Designing a minibinder against NrdH-redoxin

A site built largely from loops poses a double chemical problem. Its exposed backbone groups need hydrogen-bond partners to replace water, while the nonpolar side chains between them need close-fitting cover. The target here, NrdH-redoxin from Virgibacillus, offers such a surface, with charged residues at its edges.

Target sequence: MTRQKVVIYTSDNCSACKKVVERMNTWGVDYIEKNISNNGSYLKDLQDKGIFGTPATFVDDYSVLGFQESKLKYELSMIDSQDYFRNYYEEYDS

Starting binder, 90 residues: GMKKIKKVAKLVVKQIFEALGLPEDEEEKFVKKVLKAIKKIDDEKKAYNELISQITKFLKKKKLLKKEVKKDGSWETLEVEDTSFMIKLN

Backbone model:
Amino acid sequence: MTRQKVVIYTSDNCSACKKVVERMNTWGVDYIEKNISNNGSYLKDLQDKGIFGTPATFVDDYSVLGFQESKLKYELSMIDSQDYFRNYYEEYDS
Amino acid sequence: GMKKIKKVAKLVVKQIFEALGLPEDEEEKFVKKVLKAIKKIDDEKKAYNELISQITKFLKKKKLLKKEVKKDGSWETLEVEDTSFMIKLN
Repeated sequence: MTRQKVVIYTSDNCSACKKVVERMNTWGVDYIEKNISNNGSYLKDLQDKGIFGTPATFVDDYSVLGFQESKLKYELSMIDSQDYFRNYYEEYDS
Repeated sequence: GMKKIKKVAKLVVKQIFEALGLPEDEEEKFVKKVLKAIKKIDDEKKAYNELISQITKFLKKKKLLKKEVKKDGSWETLEVEDTSFMIKLN
């Protein structure tokens, strides 16, 4: 019986990576961190998935590139799709 | 080979444009420019360096590049908004 599997690919000197990790810690989310700066196999793994940036957060098979707090919350089931899309600045709801 | 770098160029440009919220038609124009520049190059490592150079120049011109770290032309980190992009030749 397993909760969502969360993997965060990070790199050295990456301020957005620190933001994602800090948010995951604040939210109490268990995750595996794979730092690509000191392990070339992690870099190859990420690029084989067609992703060329960090932080790259995988929630099961769904990926979030960069620090995107609302998208992370959505993929983590912390907010539903109505809230996620409604919060895209209500001005889009013309 | 060169088939791989064309694929990498398209994916990296797409990911950068998505991170910046830039228009799809501008993305297509930039991809064409990058591919034309790479097409002239017969060395894979030089072609990757050209890809990085084209992206770096584009980001600098738009004042969207926050930080650039380059190591021996092997790979580079380009910070754009809340994403750090890495283009590395294996």

All structures and binding effects described here are computed estimates that only experiment could confirm.

The binder starts with two main contact elements. On its first helix, V8, L11 and V12 cover target F52, while Q15 hydrogen-bonds to the backbone at target G50 and F52. Along its third strand and the preceding loop, D82, S84 and M86 pair backbone to backbone with target F67, T54 and F52, respectively. Each step mutates the parent, meaning the best design so far, and is compared with it. Mutations always refer to the binder.

1. S84M + M86I is favored by the calculation. Both positions lie on the third strand and keep their backbone pairing. M84 adds packing against target C14, which serine did not reach. I86 stays on target I36 and trades target S11 and T54 for L43. Added nonpolar contact on an intact strand is a plausible reason, though the two effects cannot be separated here. Both mutations enter the parent.

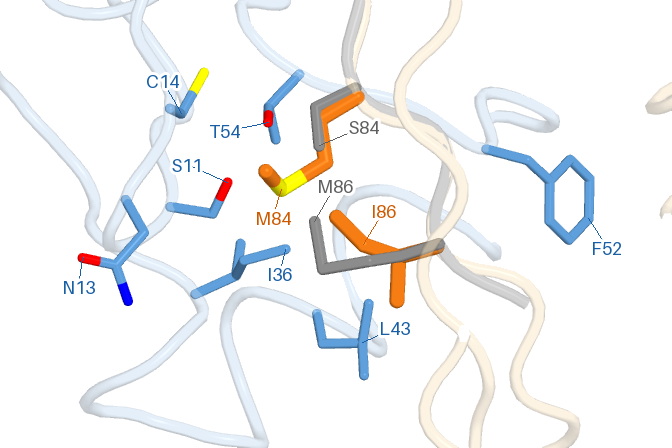
S84M and M86I near target C14, I36, L43 and T54, with old side chains gray, new ones orange and target residues blue. Only one of the repeated predictions is pictured each time, with dashes for its possible hydrogen bonds; the text follows the consensus of the predictions, so the two can differ.

2. With Q15N + T83M, predicted binding is improved. On the helix, the shorter amide of N15 still bonds to the backbone of target G50 and F52 and touches target L65. On the strand, the flexible M83 extends threonine's contact with target L65 to G53 and G66. Binder F85 leaves target L65, but binder E18 and A19 settle against it, and E18 gains a salt bridge to target K71. The pair seems to seat the helix more fully, and both mutations are carried forward.

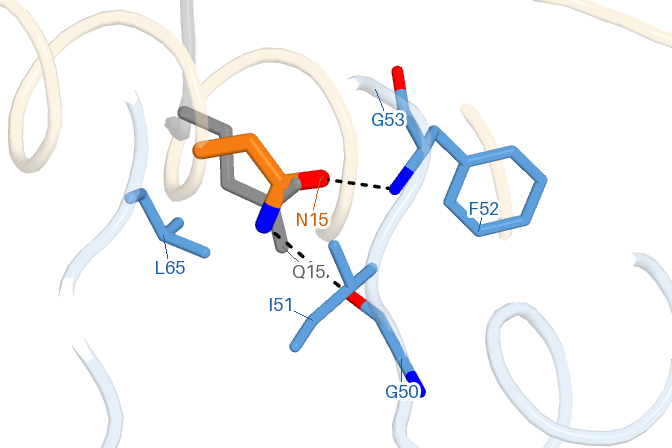
Q15N beside target G50, F52 and L65.

3. L11K + I86Y is predicted to be strongly deleterious. K11 still lies against target G50 and F52, but brings a charge to a nonpolar patch. Y86 keeps the strand pairing and target I36, and adds hydrogen bonds to target S11 and the Q47 backbone. Binder D82 loses its salt bridge to target K19. New hydrogen bonds need not repay the likely cost of fitting a large ring and shielding a charge from water. The parent stays.

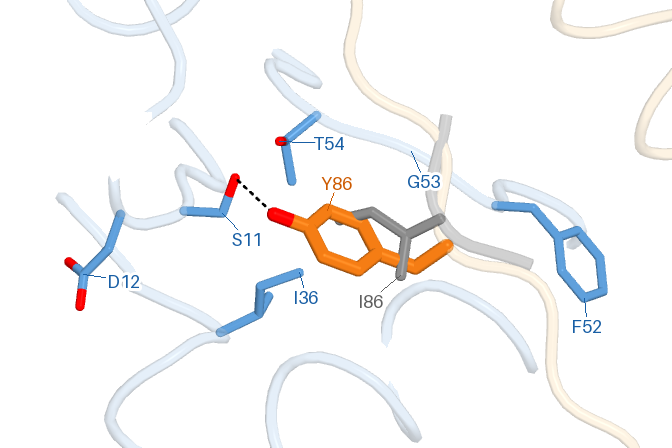
I86Y among target S11, I36, F52 and T54.

4. A19I is superior by the score. On the first helix, alanine touched target L65, whereas isoleucine reaches target G66 and Q68. Binder I86 also gains packing on target L43 and G53. Glycine leaves the target backbone uncovered, and a branched hydrocarbon probably fills the space above it well. The credit belongs to this lone mutation, which joins the parent.

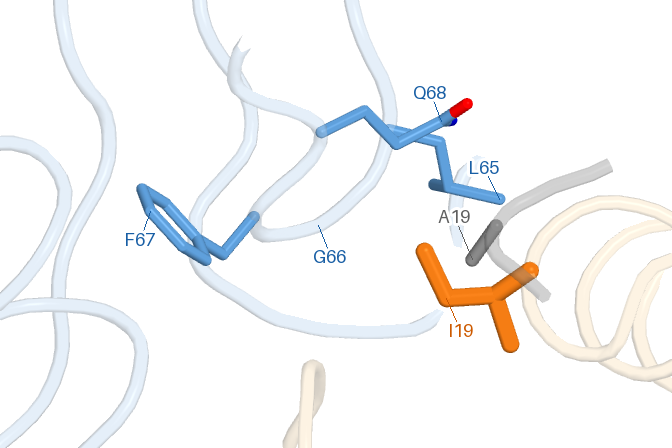
A19I next to target L65, G66 and Q68.

5. The calculation heavily disfavors N15L + N90S. The variant has no reliable modelled placement, so its contacts cannot be read. Leucine cannot reproduce the bonds from binder N15 to the backbone of target G50 and F52, while the terminal N90 had no lasting contact. Position 15 is therefore the likelier cause, although it is not tested alone. Neither mutation is kept.

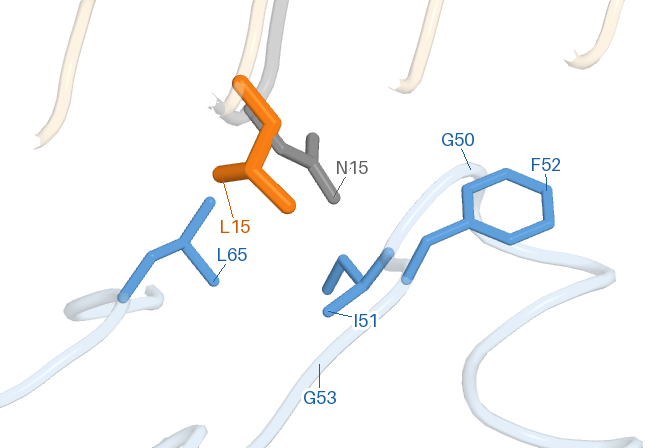
N15L with target G50, F52 and L65.

6. Predicted binding is reduced by I19N + W75F. N19 exchanges packing on target G66 and Q68 for a hydrogen bond to the target L65 backbone. On the second strand, the smaller F75 loses tryptophan's contact with target L43, and binder I86 slips off target L43 and G53. One polar bond apparently does not replace this much nonpolar cover, and the parent is retained.

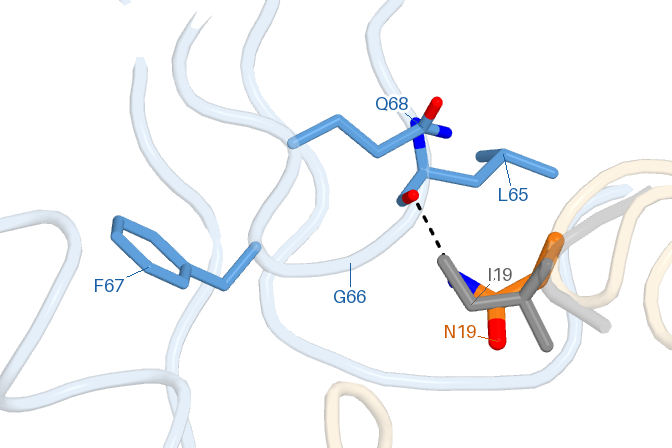
I19N beside target L65, G66 and Q68.

7. E81D + M83F is far inferior by the score. Shortening the loop acid at 81 removes its salt bridge to target K19. F83 keeps methionine's partners and adds target F52, T54 and P55, but binder I19 shifts from target G66 and Q68 to L65, and I86 leaves target L43. The rigid ring may displace its neighbors, or the lost charge pair may dominate. Both mutations are dropped.

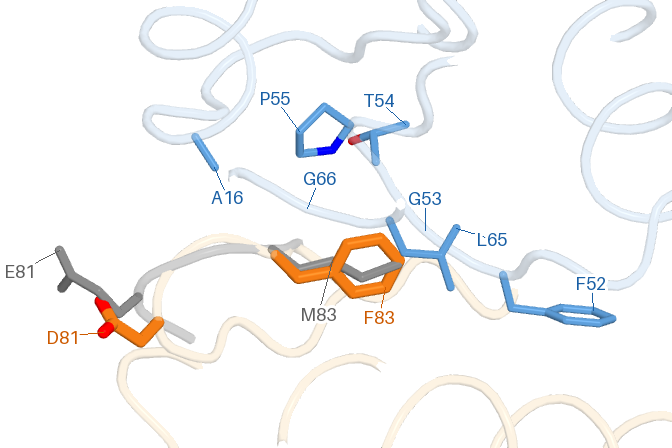
M83F and E81D, shown with target F52, G53, T54, P55, L65 and G66.

8. E79R + D82N is disfavored by the calculation. At 79, on the second strand, arginine loses glutamate's hydrogen bond to target S15. N82 keeps its packing and backbone pairing with target F67 but cannot form the salt bridge to target K19. Binder I86 also leaves target G53. Removing two acids and adding a base probably suits the lysine's surroundings poorly, so the parent stands.

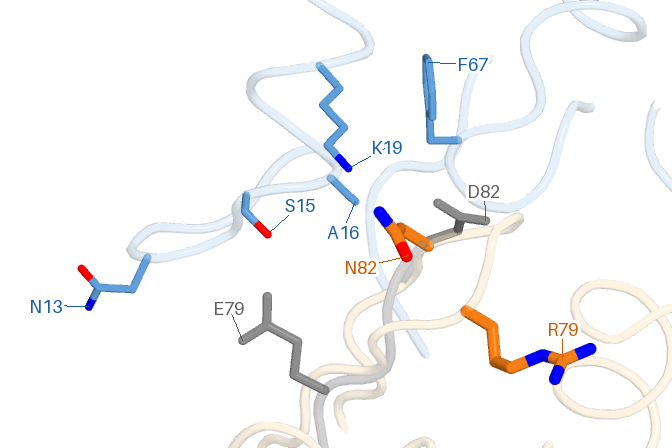
E79R and D82N near target S15, K19 and F67.

9. E79H alone sharply reduces predicted binding. Histidine only grazes target N13, and the bond to target S15 disappears. Binder E81 also loses target K19, and I86 loses target G53. Glutamate may help position the neighboring loop, though the contacts do not explain why this costs more than the pair in step 8. E79 is retained.

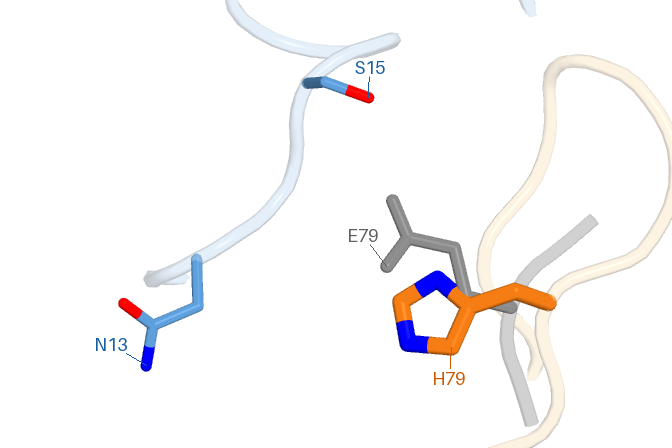
E79H beside target N13 and S15.

10. L20H + M83A is predicted to be deleterious. Helix position 20 has no stable target contact before or after. A83 only brushes target A16, T54, P55 and G66, where methionine packed on target G53, L65 and G66. Binder E18, I19 and I86 lose contacts too. An underfilled site is the natural inference, although H20 could disturb the binder itself. The variant is set aside.

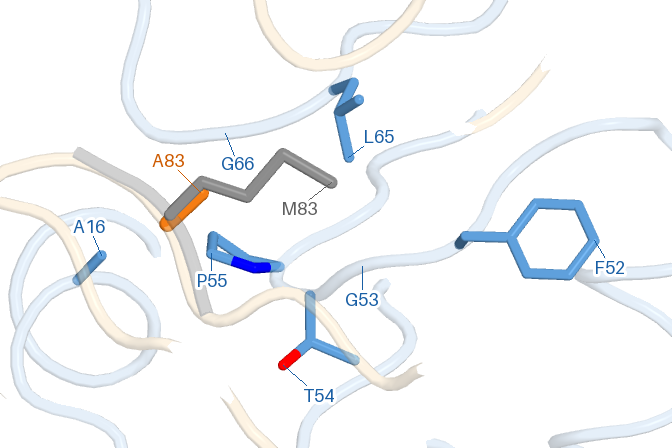
M83A among target A16, G53, T54, P55, L65 and G66.

11. L11K + M84S is inferior by the score. K11 again keeps contact with target G50 and F52, while serine at 84 preserves the backbone pairing with target T54 but gives up target C14. Either the added charge or the lost packing could be responsible. The penalty is milder than in step 3, which shares L11K, suggesting that I86Y is less tolerated than M84S. The parent is unchanged.

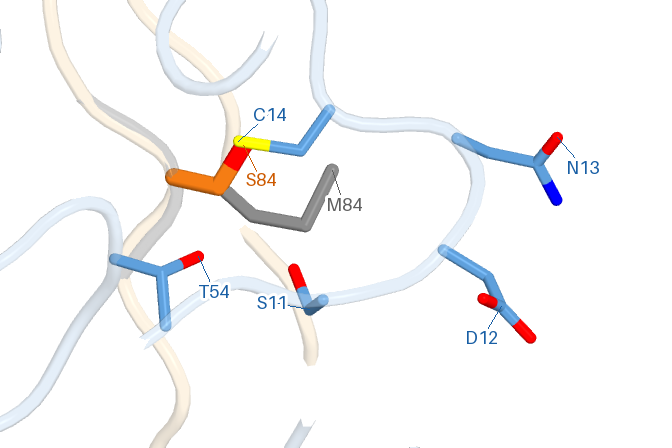
M84S near target C14 and T54.

12. For E79Q + M84Y, predicted binding is greatly reduced. Neutral Q79 loses the bond to target S15. Y84 retains methionine's contacts with target C14 and T54, yet the helix contacts shift: binder E18 loses target K71, and I19 moves from target G66 and Q68 to L65. The ring may be too bulky, but step 9 shows that replacing E79 can be costly by itself. Neither mutation is adopted.

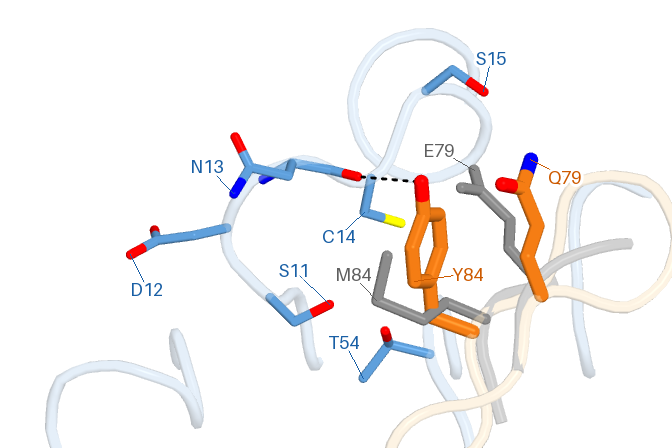
M84Y and E79Q with target C14, S15 and T54.

13. L11N + E79N is strongly disfavored by the calculation. No dependable binding arrangement emerges. In the parent, L11 covers target G50 and F52, and E79 bonds to target S15. A short, neutral amide is probably a poor substitute for either a hydrocarbon or a long acid. The parent is kept.

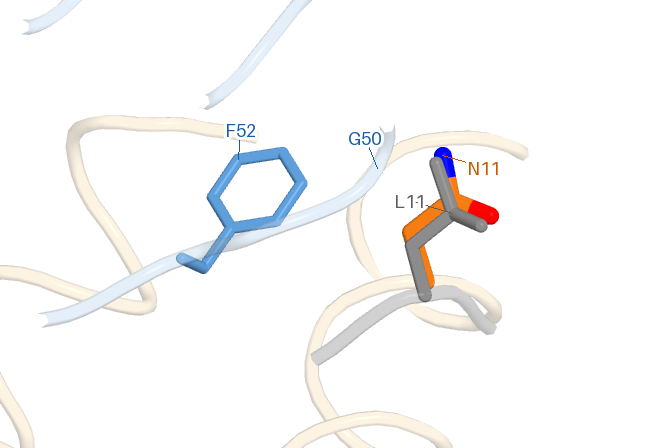
L11N near target G50 and F52, with the variant laid onto the parent's pose.

14. V8L + M83P proves far inferior by the score. The modelled complex is too uncertain to assign contacts. Leucine enlarges a helix residue that rested on target F52. Proline removes methionine's reach toward target G53, L65 and G66, and its ring constrains the backbone between binder D82 and M84, both of which pair with the target. Strand distortion is plausible but unproven, and both mutations are discarded.

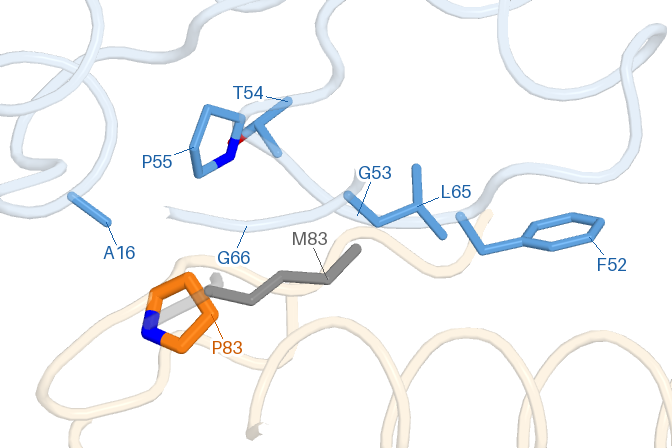
M83P with target G53, T54, L65 and G66.

15. M83N is predicted to be highly deleterious. Asparagine loses methionine's packing and makes only glancing contact with target A16, T54, P55, G66 and F67. Binder D82 gains a backbone bond to target A16, and I19 and F85 find new packing, but I19 loses target Q68, E79 loses target S15 and E81 loses target K19. This lone mutation supports keeping M83, whose flexible, nonpolar chain seems to fit better than the smaller, polar or ring-shaped alternatives.

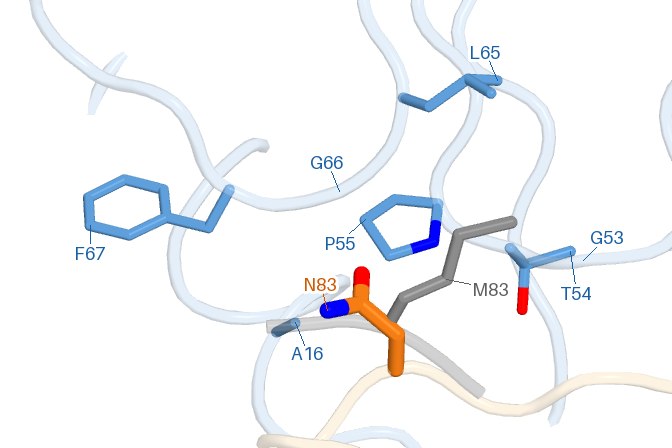
M83N among target A16, T54, P55, G66 and F67.

16. V12A lowers predicted binding. Alanine still touches target F52, but binder L11 loses target G50 and I86 loses target G53. Valine's extra methyl groups probably tighten the cluster around the aromatic ring, so a contact can persist while its quality declines. V12 stays.

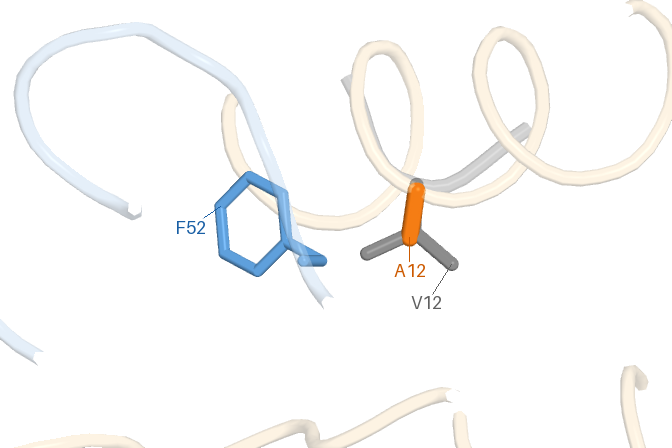
V12A against target F52.

17. The calculation strongly disfavors E18A + E81R. A18 loses the salt bridge to target K71 and scarcely reaches target L65. R81 gives up target K19 and lies against target Y92 instead. Binder I19 slides from target G66 and Q68 to L65, and I86 leaves target L43. Losing charge pairs with both lysines is a likely cause, and the parent is retained.

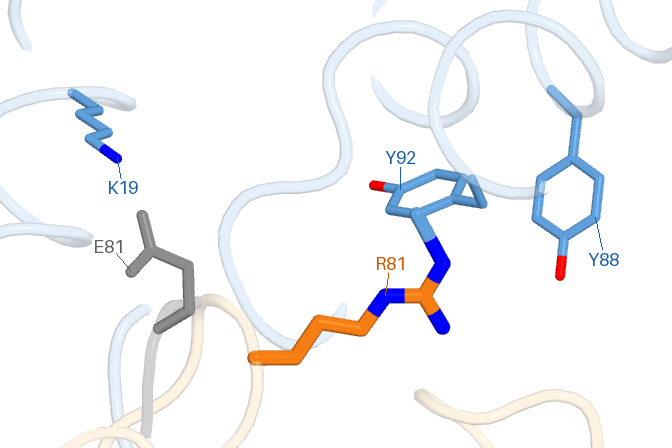
E81R with target K19, Y88 and Y92.

18. I19L + E79D is markedly inferior by the score. Leucine keeps target Q68 but loses G66. Aspartate preserves the charge at 79 yet no longer bonds to target S15. Binder E81 loses target K19, and I86 loses target L43 and G53. Branching and reach seem to matter even in conservative substitutions, though their shares are unresolved. Neither is kept.

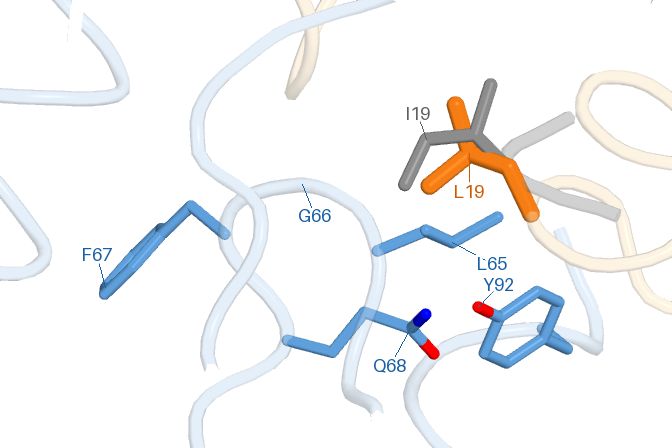
I19L near target L65, G66 and Q68.

The best design overall comes from step 4 and carries Q15N + A19I + T83M + M84 and I86 from step 1. It is far superior to the start by the score, and its interface is predicted with confidence.

Final binder: GMKKIKKVAKLVVKNIFEILGLPEDEEEKFVKKVLKAIKKIDDEKKAYNELISQITKFLKKKKLLKKEVKKDGSWETLEVEDMMFIIKLN

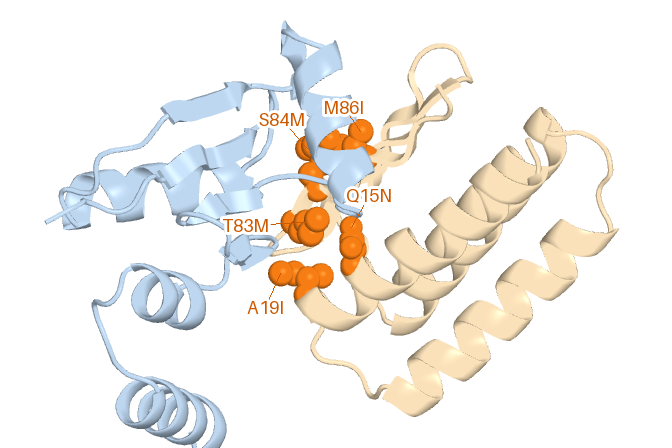
The final complex, with the target pale blue, the binder pale orange and side chains that differ from the start as orange spheres.

For this target, the predictions favor a strand paired to the exposed backbone through binder positions 82, 84 and 86, surrounded by closely fitted nonpolar side chains. Methionine suits 83, over target G53, L65 and G66, and 84, against target C14. Isoleucine suits 86, near target I36 and L43, and 19, over target G66 and Q68. Binder V8, L11 and V12 cover target F52, while W75 and K88 rest on target L43.

The favored polar groups are a short amide at binder 15 for the backbone of target G50 and F52, glutamate at 79 for target S15, and acids at 18 for target K71 and at 81 and 82 for target K19. The calculations argue against shortening, neutralizing or reversing these acids, placing polar residues at 11, 19 or 83, shrinking 12 or 83, removing the amide at 15, and putting rings at 83, 84 or 86. Most of these cautions rest on paired mutations, and the directly isolated preferences are for V12, I19, E79 and M83.